Editing a nanobody against a Treponema winged helix-turn-helix regulator

The target was a winged helix-turn-helix transcriptional regulator from Treponema: MRWWSETTQKVFDLIKANPHISRKQLCDELNINPSAVQKNIKKLKDQNAIKRQGGSKGGHWKIIRTEIKR

The starting nanobody, numbered sequentially along its chain, was: DVQLVESGGGLVQAGGSLRVSCAASGRTFSILITGWFRQAPGKEREFVAAILLRYGIPYYADSVKGRFTISRDSAKNTVYLQMNSLKPEDTAVYYCAALLLDIVGYYRTEESYDYWGQGTQVTVSS

The predicted pose of the binder on its target:
Amino acid sequence: MRWWSETTQKVFDLIKANPHISRKQLCDELNINPSAVQKNIKKLKDQNAIKRQGGSKGGHWKIIRTEIKR
Amino acid sequence: DVQLVESGGGLVQAGGSLRVSCAASGRTFSILITGWFRQAPGKEREFVAAILLRYGIPYYADSVKGRFTISRDSAKNTVYLQMNSLKPEDTAVYYCAALLLDIVGYYRTEESYDYWGQGTQVTVSS
Repeated sequence: MRWWSETTQKVFDLIKANPHISRKQLCDELNINPSAVQKNIKKLKDQNAIKRQGGSKGGHWKIIRTEIKR
Repeated sequence: DVQLVESGGGLVQAGGSLRVSCAASGRTFSILITGWFRQAPGKEREFVAAILLRYGIPYYADSVKGRFTISRDSAKNTVYLQMNSLKPEDTAVYYCAALLLDIVGYYRTEESYDYWGQGTQVTVSS
């Protein structure tokens, strides 16, 4: 189902724990550059694991439940 | 199938310190976040601190930042809340709670936590 690297999994867990987390906070917490953060966010978005919610200004992350079963 | 037991509450004078513990048993592997909430008499339960267990990343309410430290001991399946510089307004029943890997939720929102301890009383005298 979702086979994420450790970094992608950490990005997901951080977003799940704090849906208001900024990209800067993700960079700082993961000690990686902005392009790496964006790549992981894109992977999560492409797999329908997260999406941006709220207006074009000051939105937040929403965790999308996939149809994957244990 | 997670059980949580708080301990370490008691009476302490203002300016003092106290450490409360949250011991987890059962399916502890399934816990994503352990949180601490508190409820003073006549008030709603409020968020205090949480820890993202896998990475040890802490989160704090503004009212306790710099005074409280949340930490974990993975070998004992136990989370600690070290409370320093205690004030009378910190008096409350302190509850630990577990937010599971499968839950869609937010660490500050009590409704996101499925399992709760029975609470431990902390009383700060002036």

All structures and effects on binding here were computed predictions, not measurements.

1. The L32F/Y106T/Y107S mutant outperformed the starting design in silico and became the current lead. In CDR1, Phe32 kept leucine's contact with target Lys16 and also reached Asp13. In CDR3, Thr106 retained only target Pro19, losing Asn18 and His20. Ser107 preserved the backbone-to-backbone hydrogen bond with target Ala17 and traded tyrosine's packing for a side-chain bond to that backbone.

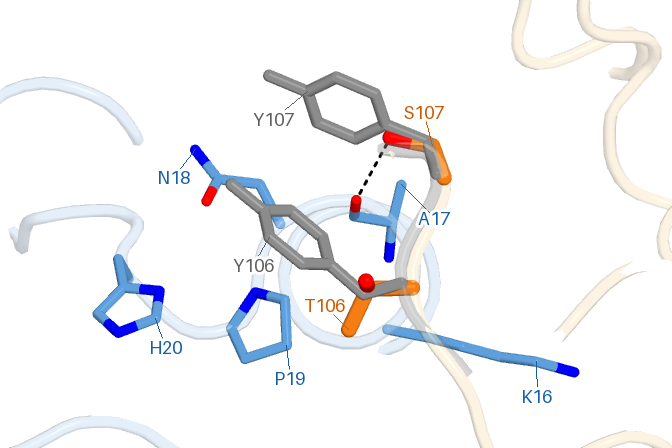
Y106T/Y107S near target Ala17, Asn18, Pro19 and His20, with old side chains gray, new ones orange and target residues blue. These views use one predicted model apiece and draw its polar contacts as dashes; a bond that most other predictions lack is treated as absent in the text.

2. R54K/T106Y matched the current lead in silico and was not kept. Lysine preserved the salt bridge from CDR2 to target Asp13. Tyr106 lay against target Pro19 and Ile63 and hydrogen-bonded to the backbone of Trp61 and Ile63, but these extra contacts brought no net gain.

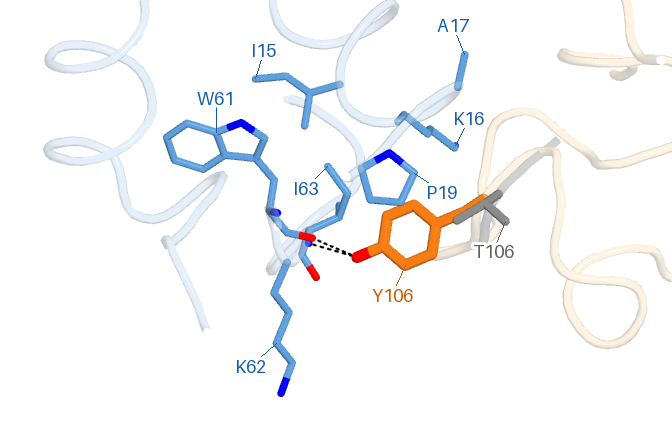
T106Y with target Pro19, Trp61 and Ile63.

3. V104Y underperformed in silico and was dropped. Valine in CDR3 had rested on Ile63, in a target strand; tyrosine touched both Ile63 and Arg65. The contacts did not explain the loss, though a compact side chain may fit more easily here.

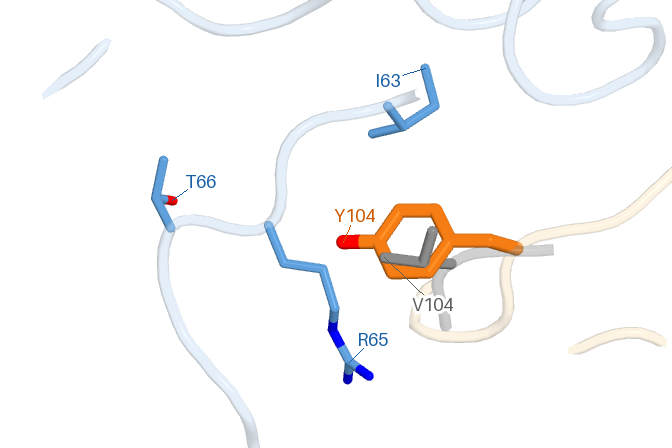
V104Y beside target Ile63 and Arg65.

4. F32I/G105D/S107I underperformed by a wide margin in silico and was discarded. The mutant could not be placed reliably on the target. It had lost the ring against target Asp13 and Lys16, a glycine grazing Lys16, and the hydroxyl bonded to Ala17; any of these could have mattered.

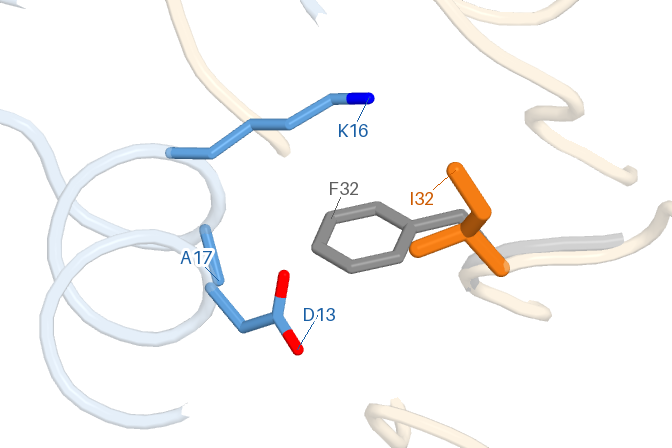
F32I laid onto the earlier design's pose, with target Asp13, Lys16 and Ala17.

5. With P58T/I103S/V104Y, the mutant drew level in silico, leaving the current lead in place. Binder position 58 had no consistent contact either way, and Ser103 kept isoleucine's backbone hydrogen bond to target Lys16. Tyr104 again met target Ile63 and Arg65. Since V104Y alone had hurt, its companions may have compensated.

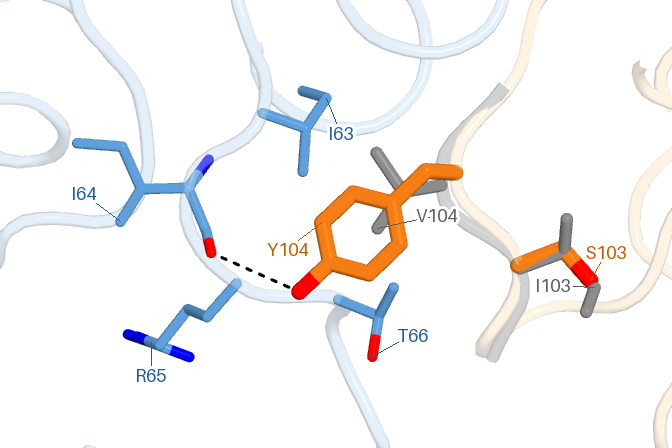
V104Y/I103S near target Ile63, Arg65 and Thr66.

6. L100Y/G105N underperformed the current lead in silico and was set aside. Both original CDR3 residues had only brushed target Lys16, yet the mutant's binding mode was uncertain. Added bulk or the loss of glycine's backbone freedom might have disturbed the loop.

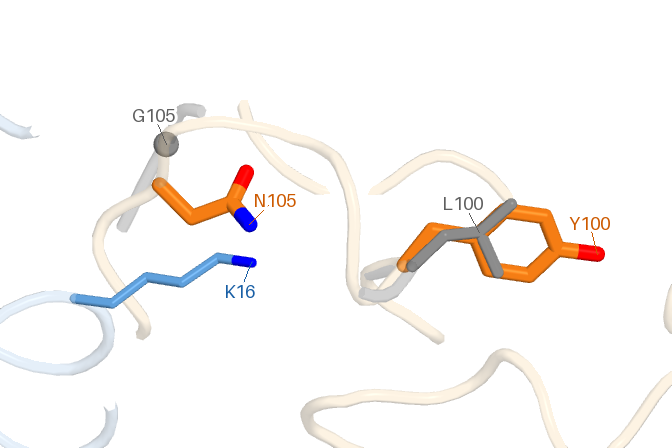
G105N/L100Y with target Lys16.

7. F32K/I57Y heavily underperformed in silico and was rejected. No dependable complex emerged. Lysine put a positive charge where the binder's ring had met target Lys16, a possible source of repulsion. Tyrosine might also have crowded the spot where Ile57 in CDR2 had skimmed target Lys10, Leu14 and Glu29.

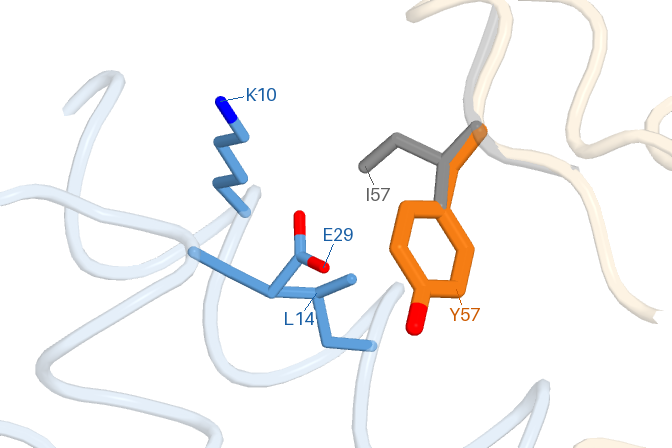
I57Y laid onto the earlier design's pose, with target Lys10, Leu14 and Glu29.

8. R54K alone performed on par with the current lead in silico and was not adopted. The salt bridge to target Asp13 survived, suggesting that either positive side chain served. Elsewhere, binder Ser107 lost its backbone-to-backbone bond with target Ala17, at no evident cost.

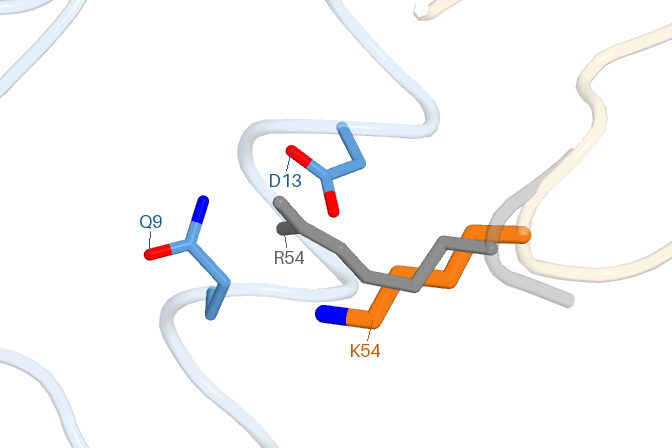
R54K beside target Gln9 and Asp13.

9. T106Y/S107Y outperformed in silico and became the current lead. Tyr106 spread over the target loop of Asn18, Pro19 and His20, while Tyr107 leaned on Asn18 and kept the backbone bond to Ala17. Broad rings probably covered this loop better than small hydroxyl side chains. The mutant now differed from the start only by L32F, which isolated that edit as beneficial.

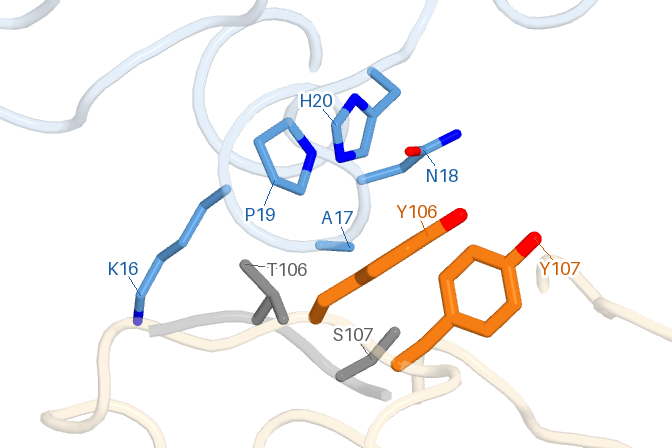
T106Y/S107Y with target Ala17, Asn18, Pro19 and His20.

10. In silico, I57N underperformed, so isoleucine stayed. Asparagine exchanged packing against target Leu14 and Glu29 for a hydrogen bond to Glu29. An exposed hydrogen bond competes with water, and this one probably could not repay the lost nonpolar contact.

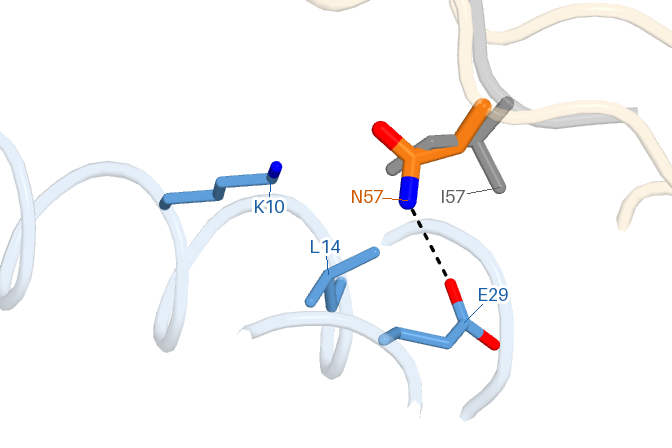
I57N near target Lys10, Leu14 and Glu29.

11. The L101I/I103S mutant outperformed the current lead in silico and replaced it. Ile101 in CDR3 kept the backbone hydrogen bond to target Lys16 and added contact with Glu67. Ser103, like isoleucine, only grazed target Lys16, but also brushed Thr66. Neither edit was tested alone, so the credit could not be divided.

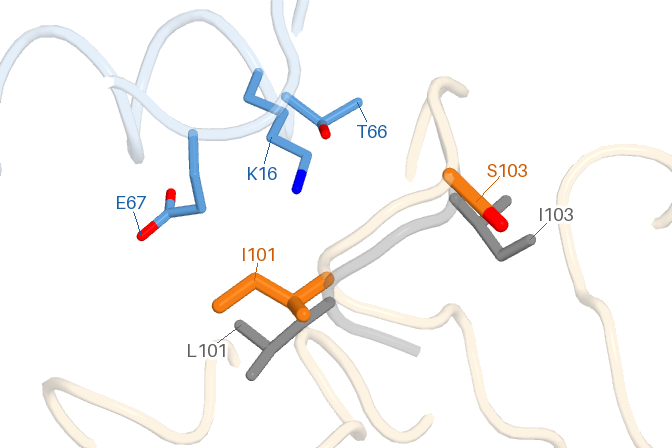
L101I/I103S with target Lys16, Thr66 and Glu67.

12. Y59L/S103E tied with the current lead in silico and was not carried forward. The light contacts of CDR2 position 59 shifted from target Leu14 and Ala17 to Leu14 and Glu29, and Glu103 merely skimmed target Lys16. Binder Leu52 gained packing on target Asp13, Leu14 and Ala17, perhaps offsetting the loss of Tyr55's hold on Asp13 and Ile57's on Glu29.

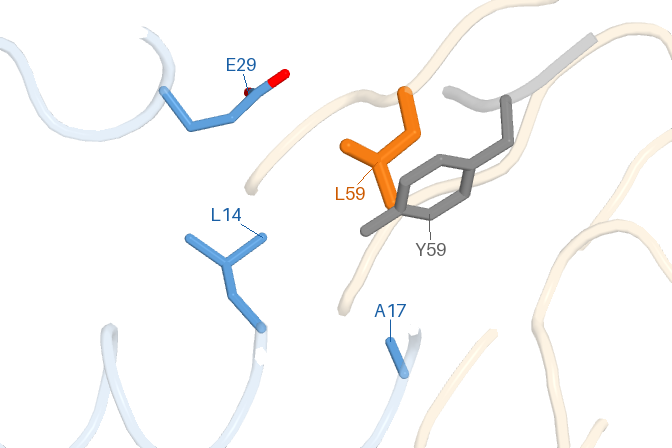
Y59L near target Leu14, Ala17 and Glu29.

13. Y55E/Y59L/S103Q underperformed in silico and was dropped. Glu55 in CDR2 still lay against target Lys10 and Asp13, but replaced tyrosine's hydrogen bond to Asp13 with a nearby like charge. Repulsion was a plausible cause, though not isolated. Leu59 and Gln103 touched the target only lightly. Binder Leu52 and Ile57 gained contacts, while Ile101 lost target Glu67 and Tyr106 lost Pro19 and His20.

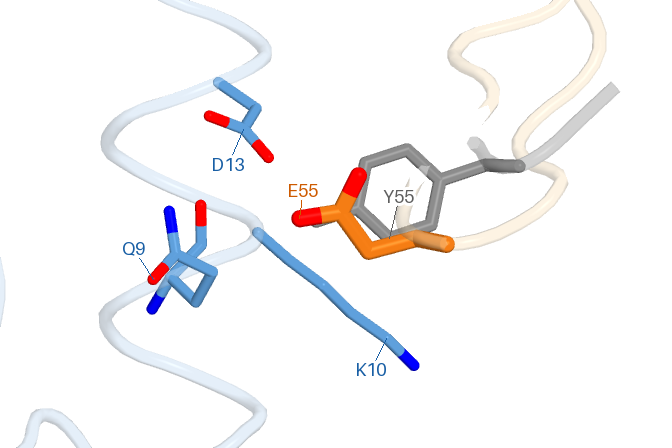
Y55E beside target Gln9, Lys10 and Asp13.

14. R54Y/Y55Q/G105F severely underperformed the current lead in silico and was discarded. Its position on the target was unresolved. The edits removed Arg54's salt bridges to target Asp13 and Glu67, took away the Tyr55 ring at target Lys10 and Asp13, and added bulk where Gly105 had skirted target Lys16, Ala17 and Pro19. Their effects could not be separated.

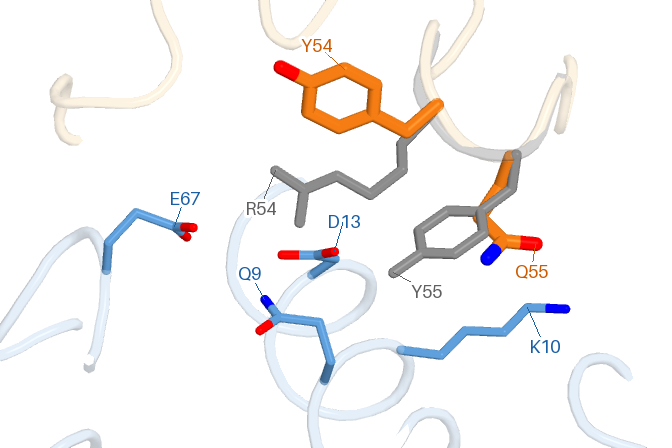
Y55Q/R54Y laid onto the earlier design's pose, with target Lys10, Asp13 and Glu67.

15. I101G held even in silico, and the current lead kept isoleucine. Glycine still made the backbone hydrogen bond to target Lys16, while both the packing on target Glu67 and binder Arg54's salt bridge to it disappeared. The side chain at 101, and Glu67 itself, thus seemed to matter little.

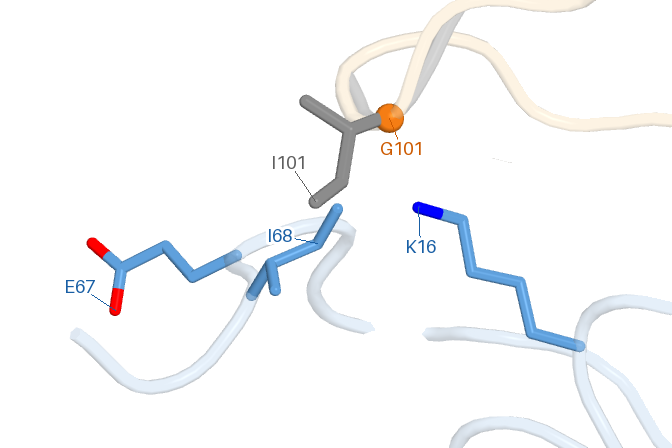
I101G with target Lys16 and Glu67.

16. L99W outperformed in silico and took over as the current lead. Leucine in CDR3 had made no lasting contact, whereas tryptophan settled against the helical target residues Lys16 and Ala17. Its large ring probably bridged a gap, covering lysine's hydrocarbon stem and alanine's methyl group. The gain came despite binder Ile101 losing target Glu67.

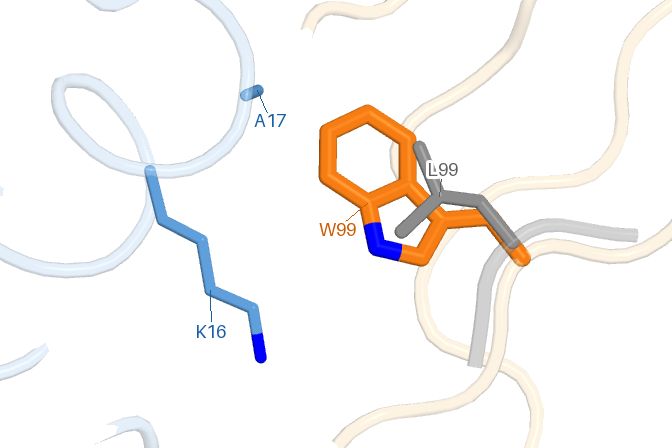
L99W beside target Lys16 and Ala17.

17. Y55R/Y106D underperformed in silico and was not kept. Arg55 stayed against target Lys10 and formed salt bridges with Glu6 and Asp13, and binder Arg108 gained a hydrogen bond to target Asn18. However, Asp106 held only Pro19 of the loop tyrosine had covered, and binder Trp99 lost target Lys16. The lost packing may have outweighed the new polar contacts.

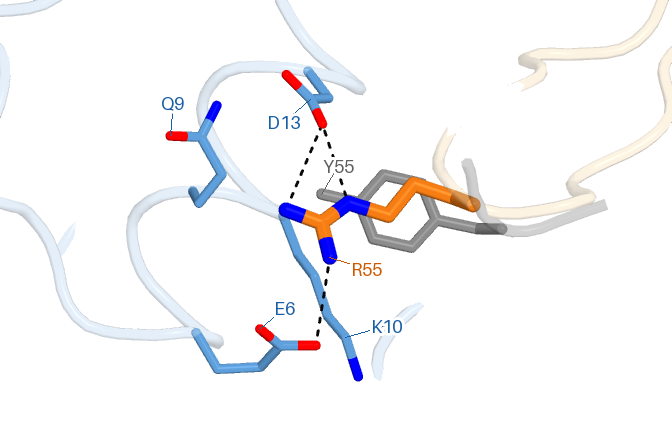
Y55R with target Glu6, Lys10 and Asp13.

The best design overall was mutant 16, carrying L32F/L99W/L101I/I103S, which far outperformed the start in silico and had a confidently predicted interface: DVQLVESGGGLVQAGGSLRVSCAASGRTFSIFITGWFRQAPGKEREFVAAILLRYGIPYYADSVKGRFTISRDSAKNTVYLQMNSLKPEDTAVYYCAAWLIDSVGYYRTEESYDYWGQGTQVTVSS

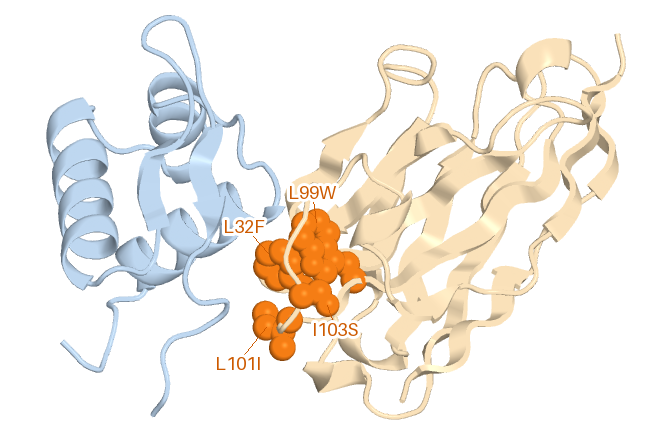
The whole final complex, with the target pale blue, the binder pale orange and side chains that differ from the start as orange spheres.

The predictions favored aromatic cover for the target's helical Asp13, Lys16 and Ala17, with the clearest gains coming from binder Phe32 and Trp99. At target Asp13, they also favored a positive side chain at binder position 54 and a hydrogen-bonding tyrosine at 55. Paired tyrosines at binder 106 and 107 suited the target's Asn18 to His20 loop, and compact nonpolar Ile57 and Val104 suited target Glu29 and Ile63, respectively. Backbone hydrogen bonds from binder 101 to target Lys16 and from 107 to Ala17 persisted through several side-chain changes.

The predictions argued against asparagine at binder position 57 and against tyrosine at 104 on its own. More tentatively, since these edits came only in combination, they disfavored lysine at 32, a charged residue in place of Tyr55 or Tyr106, and the replacements tried for Gly105.